# Side-chain replacements in a minibinder against a Janthinobacterium PFL_4709 protein

A methionine, long, flexible and nonpolar, sits among leucines, alanines and charged residues in a largely helical site on the target, a PFL_4709 family integrating conjugative element protein from Janthinobacterium. The binder has 65 residues.

Target sequence: MMTNSLIAVLFAAATSTLVVPGTQLTNTQPANVAIEGPSIGTGSVRPVETVEVFSNSAIYLTNIRDARVFVLDAMEVLDSELSAGLPANEPEALAILRQRLHALGATALARRTKPAAEGIVQAARYGVDRIPAVVINGEAVIYGVTDIDVARSIFQRSHLQ

Starting binder: SIDNVEDIAGIAQVEDPDEKEWYKMLIRFLLEVKLEPRRPGATPEDRRRVFRQGQADLVAYVASQ

A model of the two together, with the target as the first chain:
Amino acid sequence: MMTNSLIAVLFAAATSTLVVPGTQLTNTQPANVAIEGPSIGTGSVRPVETVEVFSNSAIYLTNIRDARVFVLDAMEVLDSELSAGLPANEPEALAILRQRLHALGATALARRTKPAAEGIVQAARYGVDRIPAVVINGEAVIYGVTDIDVARSIFQRSHLQ
Amino acid sequence: SIDNVEDIAGIAQVEDPDEKEWYKMLIRFLLEVKLEPRRPGATPEDRRRVFRQGQADLVAYVASQ
């Protein structure tokens, strides 16, 4: 008939499938945990192979380990850094901005900004619409979790026999 | 105005064509976002729109690679 595991999984799945679609990627509170994708009723524990984290500069992440972290507000942070103390006079402000950009250099600027653009592309590909988000194996999305080991654990439990 | 970002020191010295294009686009974006709030009649929403559009252009470039 119905199995005890299916009944228990359905109660846990109802809890673990709290998906709240957002309209934008924002600095979302970690109060809600949601799992998206086909994850229920698999036989054995599925190994965690890839972990991608969509975050920003205001979120403290723990137990990252080998996860790829996308800090999505890096261009906004850089913009704020470059804006500090600029004079009102436009030609003068431009001269200072040119000096600041030159001092940072192309390589450092690319390292700070291009991964954020890549992360925005990747988040769109996964349909990630709020942060923090942890995508495991390119298929399961866990929202609202800042301890990445907790996210790994949620994924592994949702795939238990 | 910011018609030709190649005048900014360091761009001419970037050898990798993809890195050079990224740098040019990024510098144009950062300068335009700074200068838009200073124009007569600019609103806070105008400033946010310039930022969002500039970031969208950078993202579209990455998506096309």
């Amino acid at each position: 008939m119905m199995t005890n595991s299916l009944i228990a999984v359905l109660f846990a799945a109802a809890t673990s499938t709290l998906v709240v679609p957002g309209t934008q990627l924002t600095n979302t509170q970690p109060a809600n945990v949601a799992i998206e994708g086909p994850s229920i009723g698999t036989g054995s524990v599925r190994p965690v192979e890839t972990v991608e984290v969509f975050s920003n500069s205001a979120i403290y992440l723990t137990n990252i380990r080998d996860a790829r972290v996308f800090v999505l507000d890096a261009m906004e942070v850089l913009d704020s850094e470059l804006s500090a103390g600029l004079p009102a006079n436009e030609p003068e402000a431009l001269a200072i901005l040119r000096q600041r950009l030159h001092a940072l250099g192309a390589t450092a600027l690319a390292r700070r900004t291009k991964p954020a653009a890549e992360g925005i592309v990747q988040a769109a590909r996964y349909g990630v619409d709020r942060i923090p988000a942890v995508v495991i194996n390119g298929e399961a999305v866990i929202y609202g979790v800042t301890d990445i080991d907790v996210a790994r654990s949620i994924f592994q439990r949702s795939h238990l026999q | 105005s910011i018609d030709n970002v190649e005048d900014i020191a360091g761009i001419a010295q970037v050898e990798d064509p993809d890195e050079k294009e990224w740098y040019k686009m990024l510098i144009r974006f950062l300068l335009e976002v700074k200068l838009e709030p200073r124009r007569p009649g600019a609103t806070p929403e105008d400033r946010r729109r310039v930022f969002r559009q500039g970031q969208a252009d950078l993202v579209a470039y990455v998506a096309s690679q």

All structures and binding outcomes here are computational estimates, and none has been measured. Each variant is built on, and compared with, the working design, the best binder up to that point.

## 1. Positions 29 and 35

Tyrosine in place of Phe29 and glutamine in place of Leu35, both in the binder's first helix, are predicted to weaken binding greatly. Position 29 loses its faint touch on target Met75, and Gln35 only grazes target Glu90, where leucine packs. Added polarity may be the cost at either position.

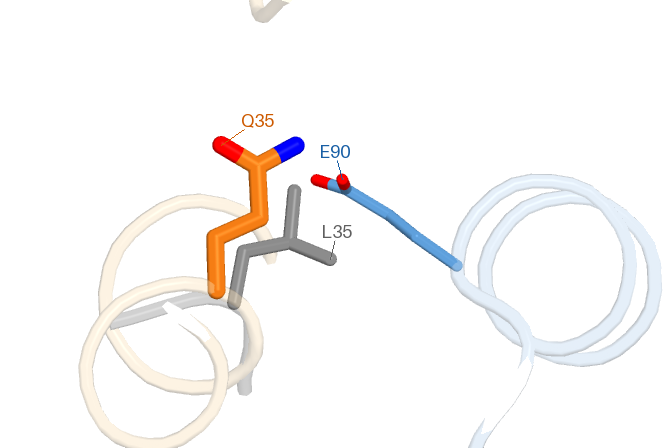
Glutamine in place of Leu35 near target Glu90, with the old side chain gray, the new one orange and target residues blue. These views use one predicted model apiece and draw its polar contacts as dashes; the discussion ignores those that don't recur across predictions.

## 2. Positions 23 and 38

With leucine in place of Tyr23 and phenylalanine in place of Arg38, the modelled interaction gets stronger. Leu23 keeps target Ala106 and Leu109 and adds Ala110. Phe38 gives up hydrogen bonds to the target backbone but extends packing from Ala88 to Asn89, Glu90 and Ala93. Broader nonpolar contact plausibly helps, and both replacements are carried forward.

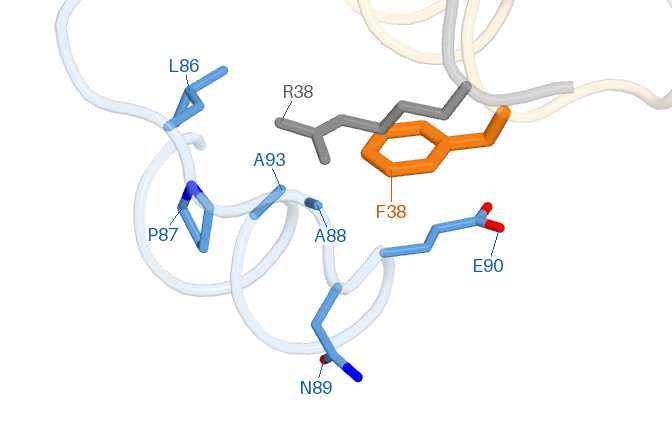
Phenylalanine in place of Arg38, with target Leu86 through Glu90 and Ala93.

## 3. Position 9

Glycine in place of Ala9, in a binder loop, leaves predicted binding about the same. Contacts with target His102 and Gly105 go, but the hydrogen bond to target Ala106 survives, since it joins two backbones and needs no side chain. Alanine stays.

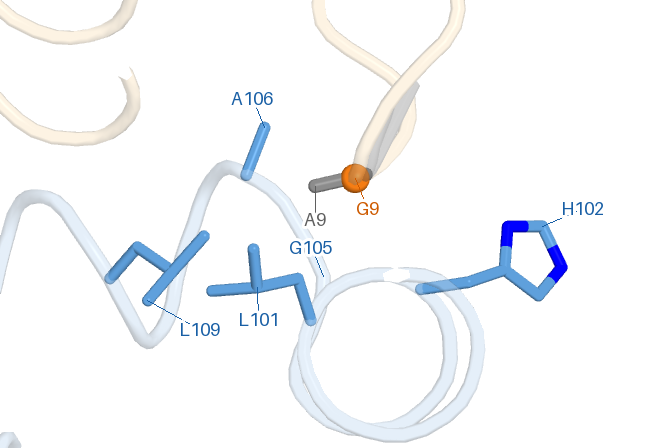
Glycine in place of Ala9, near target His102, Gly105 and Ala106.

## 4. Position 55

Tryptophan in place of Gln55, in the binder's second helix, is expected to enhance affinity. Glutamine rests against target Met75 alone, whereas tryptophan also reaches Ala116, Ala117 and Ile120. The small alanines probably leave room for the broad ring to cover this nonpolar patch. Trp55 joins the working design.

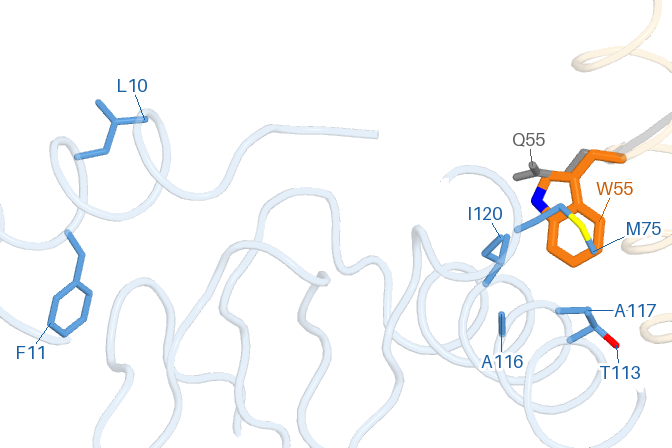
Tryptophan in place of Gln55, among target Met75, Ala116, Ala117 and Ile120.

## 5. Positions 10 and 22

Methionine in place of Gly10 and valine in place of Trp22 make the modelled interaction much weaker. Met10 gains packing on target His102, Gly105, Ala106 and Leu109, but the binder shifts position. Valine loses tryptophan's hydrogen bond to target Thr113 and its packing on Thr113 and Lys114. That loss is a likely cause, although the loop may also need glycine's flexibility.

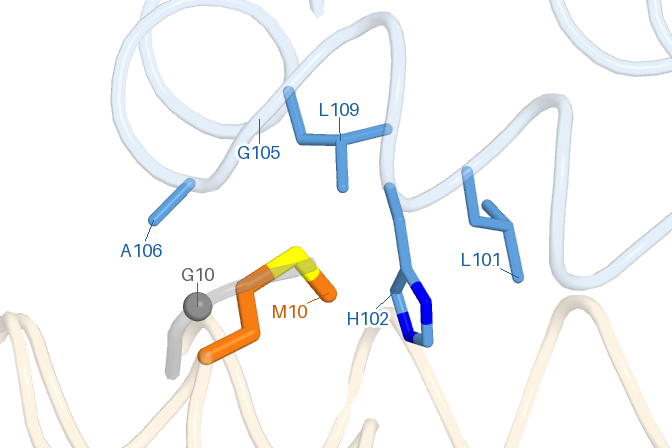
Methionine in place of Gly10, beside target His102, Gly105, Ala106 and Leu109.

## 6. Positions 8 and 31

Lysine in place of Ile8 and valine in place of Leu31 leave expected affinity essentially unchanged. Lys8 still lies against target Arg98, trading contact with Leu101 for a backbone hydrogen bond to His102. Position 31 only brushes the target's leucines before and after, so perhaps little is at stake. Neither replacement is kept.

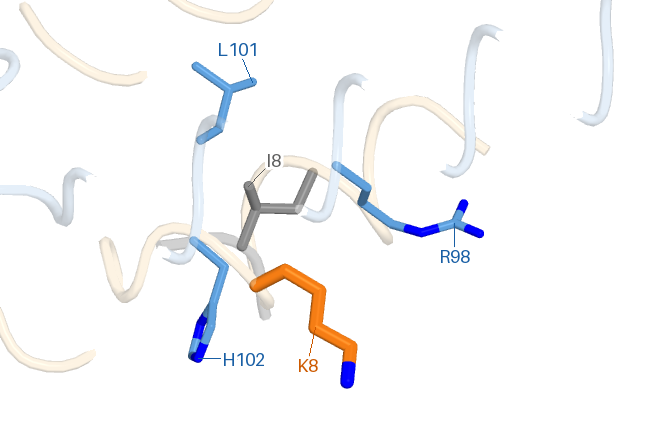
Lysine in place of Ile8, with target Arg98, Leu101 and His102.

## 7. Position 23

With valine in place of Leu23, the modelled interaction holds steady. The shorter side chain keeps target Ala106 and Ala110 but loses Leu109. Binder Ile27 picks up that contact, which may compensate. The working design retains leucine.

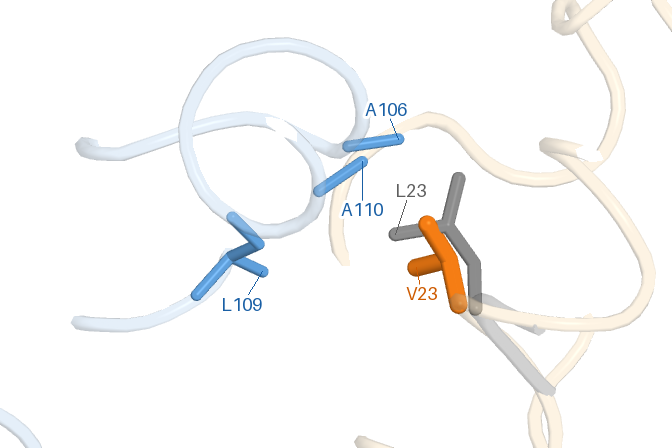
Valine in place of Leu23, facing target Ala106, Leu109 and Ala110.

## 8. Positions 9 and 38

Lysine in place of Ala9, together with histidine in place of Phe38, is predicted to weaken binding. Lys9 adds hydrogen bonds to target His102 and Ala103. His38 bonds to the backbone of target Ala88 but loses packing on Asn89 and Ala93, and binder Trp22 loses its hydrogen bond. The new polar contacts apparently do not repay these losses.

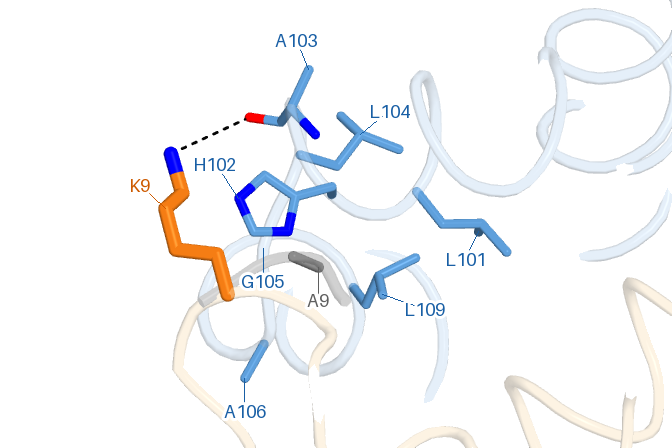
Lysine in place of Ala9, alongside target Leu101 through Ala106.

## 9. Positions 27 and 62

Tyrosine in place of Ile27 and phenylalanine in place of Val62 are expected to reduce affinity. Tyr27 keeps target Leu101 and adds Leu109, while Phe62 exchanges target Val121 for Lys114. Binder Ile8 loses target Leu101, possibly through crowding by the tyrosine, but the contacts offer no clear explanation.

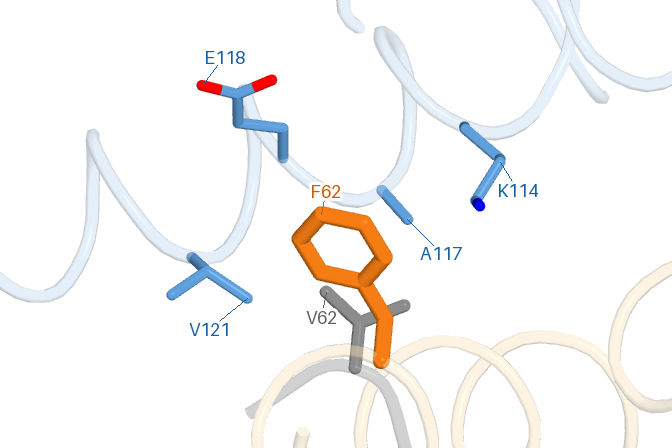
Phenylalanine in place of Val62, with target Lys114, Ala117, Glu118 and Val121.

## 10. Position 33

Leucine in place of Val33 makes no appreciable difference to predicted binding. Both side chains merely skim target Asp79, which suggests a position at the edge of the interface. Valine remains.

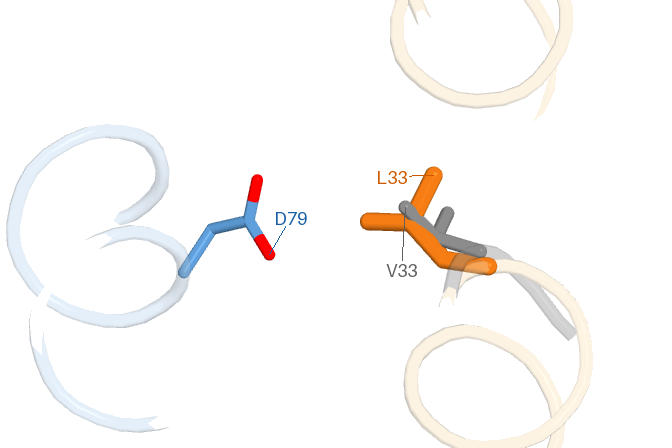
Leucine in place of Val33 near target Asp79, with the old binder overlaid on the new pose.

## 11. Positions 27 and 34

With valine in place of Ile27 and alanine in place of Lys34, the modelled interaction gets stronger. Val27 draws back from target Leu101. Ala34 keeps only target Leu97, giving up Leu82, a salt bridge to Asp79 and a hydrogen bond to Ser83. Meanwhile, binder Leu30, Leu31 and Leu35 gain packing on target Leu78, Leu101 and Leu97, respectively. Smaller side chains may let the helix settle against these leucines. Both replacements are carried forward.

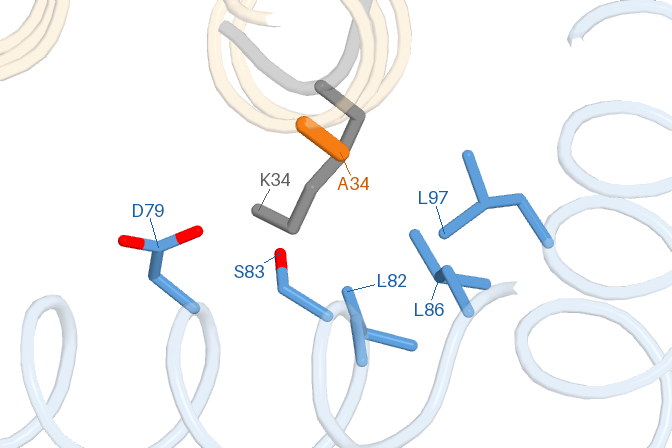
Alanine in place of Lys34, with target Asp79, Leu82, Ser83 and Leu97.

## 12. Positions 23 and 51

Phenylalanine in place of Leu23 and glycine in place of Phe51 are predicted to weaken binding. Phe23 loses target Ala110, and Gly51 abandons target Met75, Glu76 and Asp79. Glycine also tends to destabilize helices, so position 51 is the likelier cause, though the two effects are not separated.

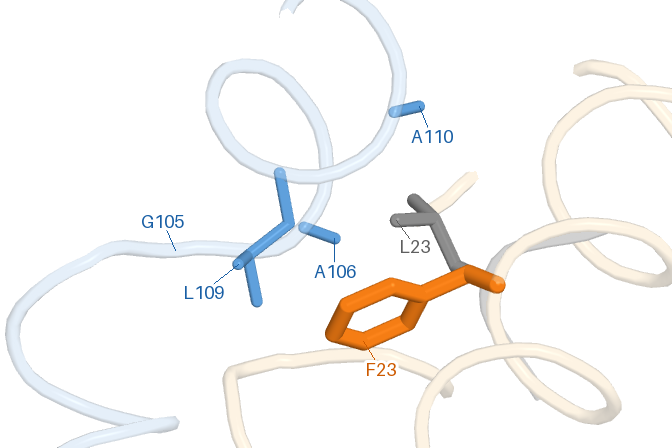
Phenylalanine in place of Leu23, near target Ala106, Leu109 and Ala110.

## 13. Position 8

With leucine in place of Ile8, expected affinity is much as before. Leucine holds target Arg98 but loses Leu101, as lysine does in variant 6, suggesting that the second contact is dispensable. Isoleucine stays.

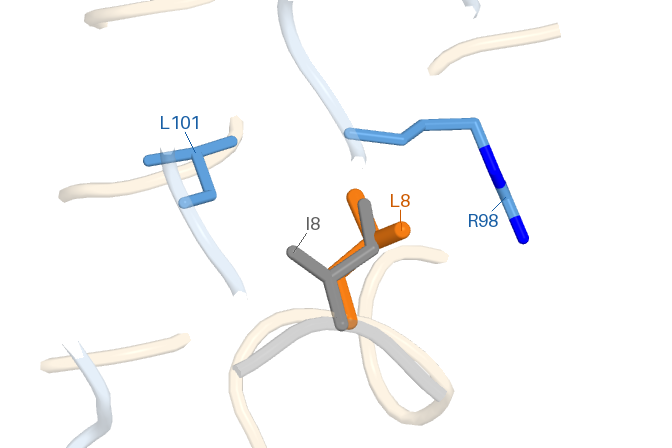
Leucine in place of Ile8, beside target Arg98 and Leu101.

## 14. Positions 23 and 63

Valine in place of Leu23 and tryptophan in place of Ala63 leave the modelled interaction about level. Val23 again loses target Leu109, while Trp63 reaches beyond target Val121 to Ala124 and Arg125. Extra contact so near the binder's end may be worth little, and neither replacement is adopted.

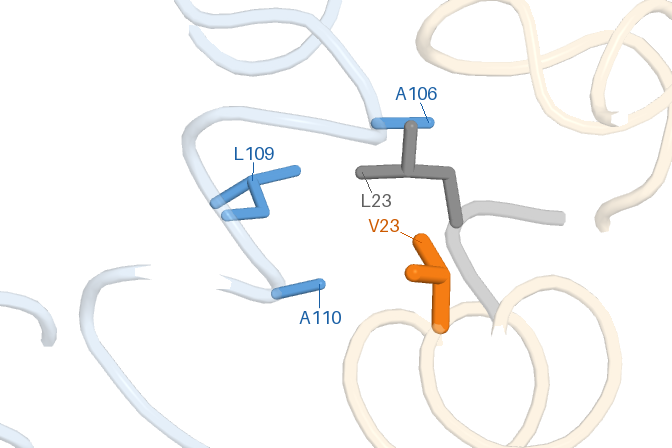
Valine in place of Leu23, with target Ala106, Leu109 and Ala110.

## 15. Positions 30 and 62

Methionine in place of Leu30 and phenylalanine in place of Val62 have no clear effect on predicted binding. Met30 keeps target Leu78 and Leu82 and adds Met75, Leu101 and Leu109, while Phe62 adds target Lys114. The methionine may offset a cost of Phe62, which also appears in variant 9, or both may be neutral. The working design is unchanged.

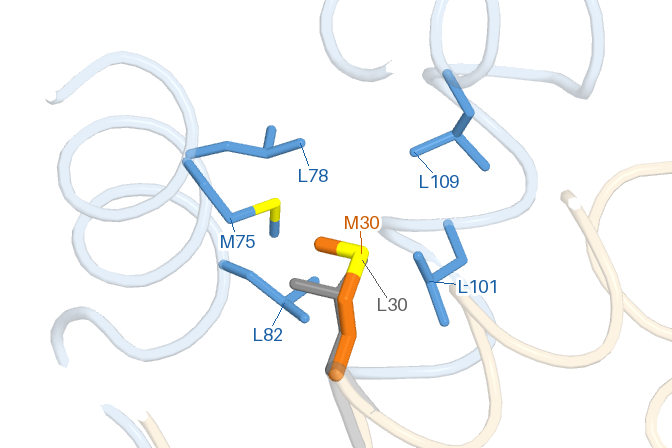
Methionine in place of Leu30, among target Met75, Leu78, Leu82, Leu101 and Leu109.

## 16. Positions 33 and 51

Asparagine in place of Val33 and lysine in place of Phe51 are expected to reduce affinity. Asn33 gains contact with target Asp79, but Lys51 scarcely reaches that residue and loses target Met75 and Glu76. Binder Arg47 also loses its salt bridge to target Asp79. Together with variant 12, this suggests that the ring at position 51 matters.

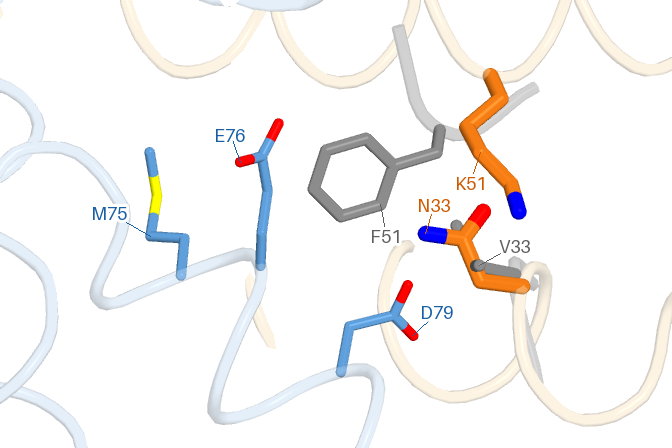
Lysine in place of Phe51 and asparagine in place of Val33, with target Met75, Glu76 and Asp79.

## The final design and what the target favors

Variant 11 is the best overall and is predicted to bind far more strongly than the start, with a confidently modelled interface. It carries Leu23, Val27, Ala34, Phe38 and Trp55.

Final binder: SIDNVEDIAGIAQVEDPDEKEWLKMLVRFLLEVALEPFRPGATPEDRRRVFRQGWADLVAYVASQ

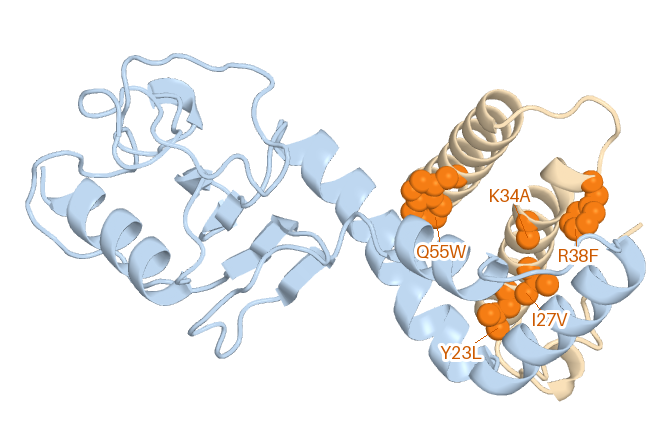
The final complex, with the target pale blue, the binder pale orange and side chains that differ from the start as orange spheres.

The predictions favor aromatic side chains around target Met75: tryptophan at binder position 55, the only gain traced to a single replacement, and phenylalanine at 51. They also favor Trp22 against target Thr113 and Lys114, and Phe38 against target Ala88 and Ala93. The evidence for positions 22, 38 and 51 comes from paired replacements.

Along the binder's first helix, the models prefer leucine or valine at 23 and small residues at 27 and 34, with neighboring leucines meeting those of the target. Positions 8, 33 and 63 appear tolerant. The predictions argue against swapping the aromatic anchors for small or polar residues and, less surely, against a bulky ring at 27 or added polarity at 29 and 35. Overall, they favor close nonpolar fit over additional polar contacts.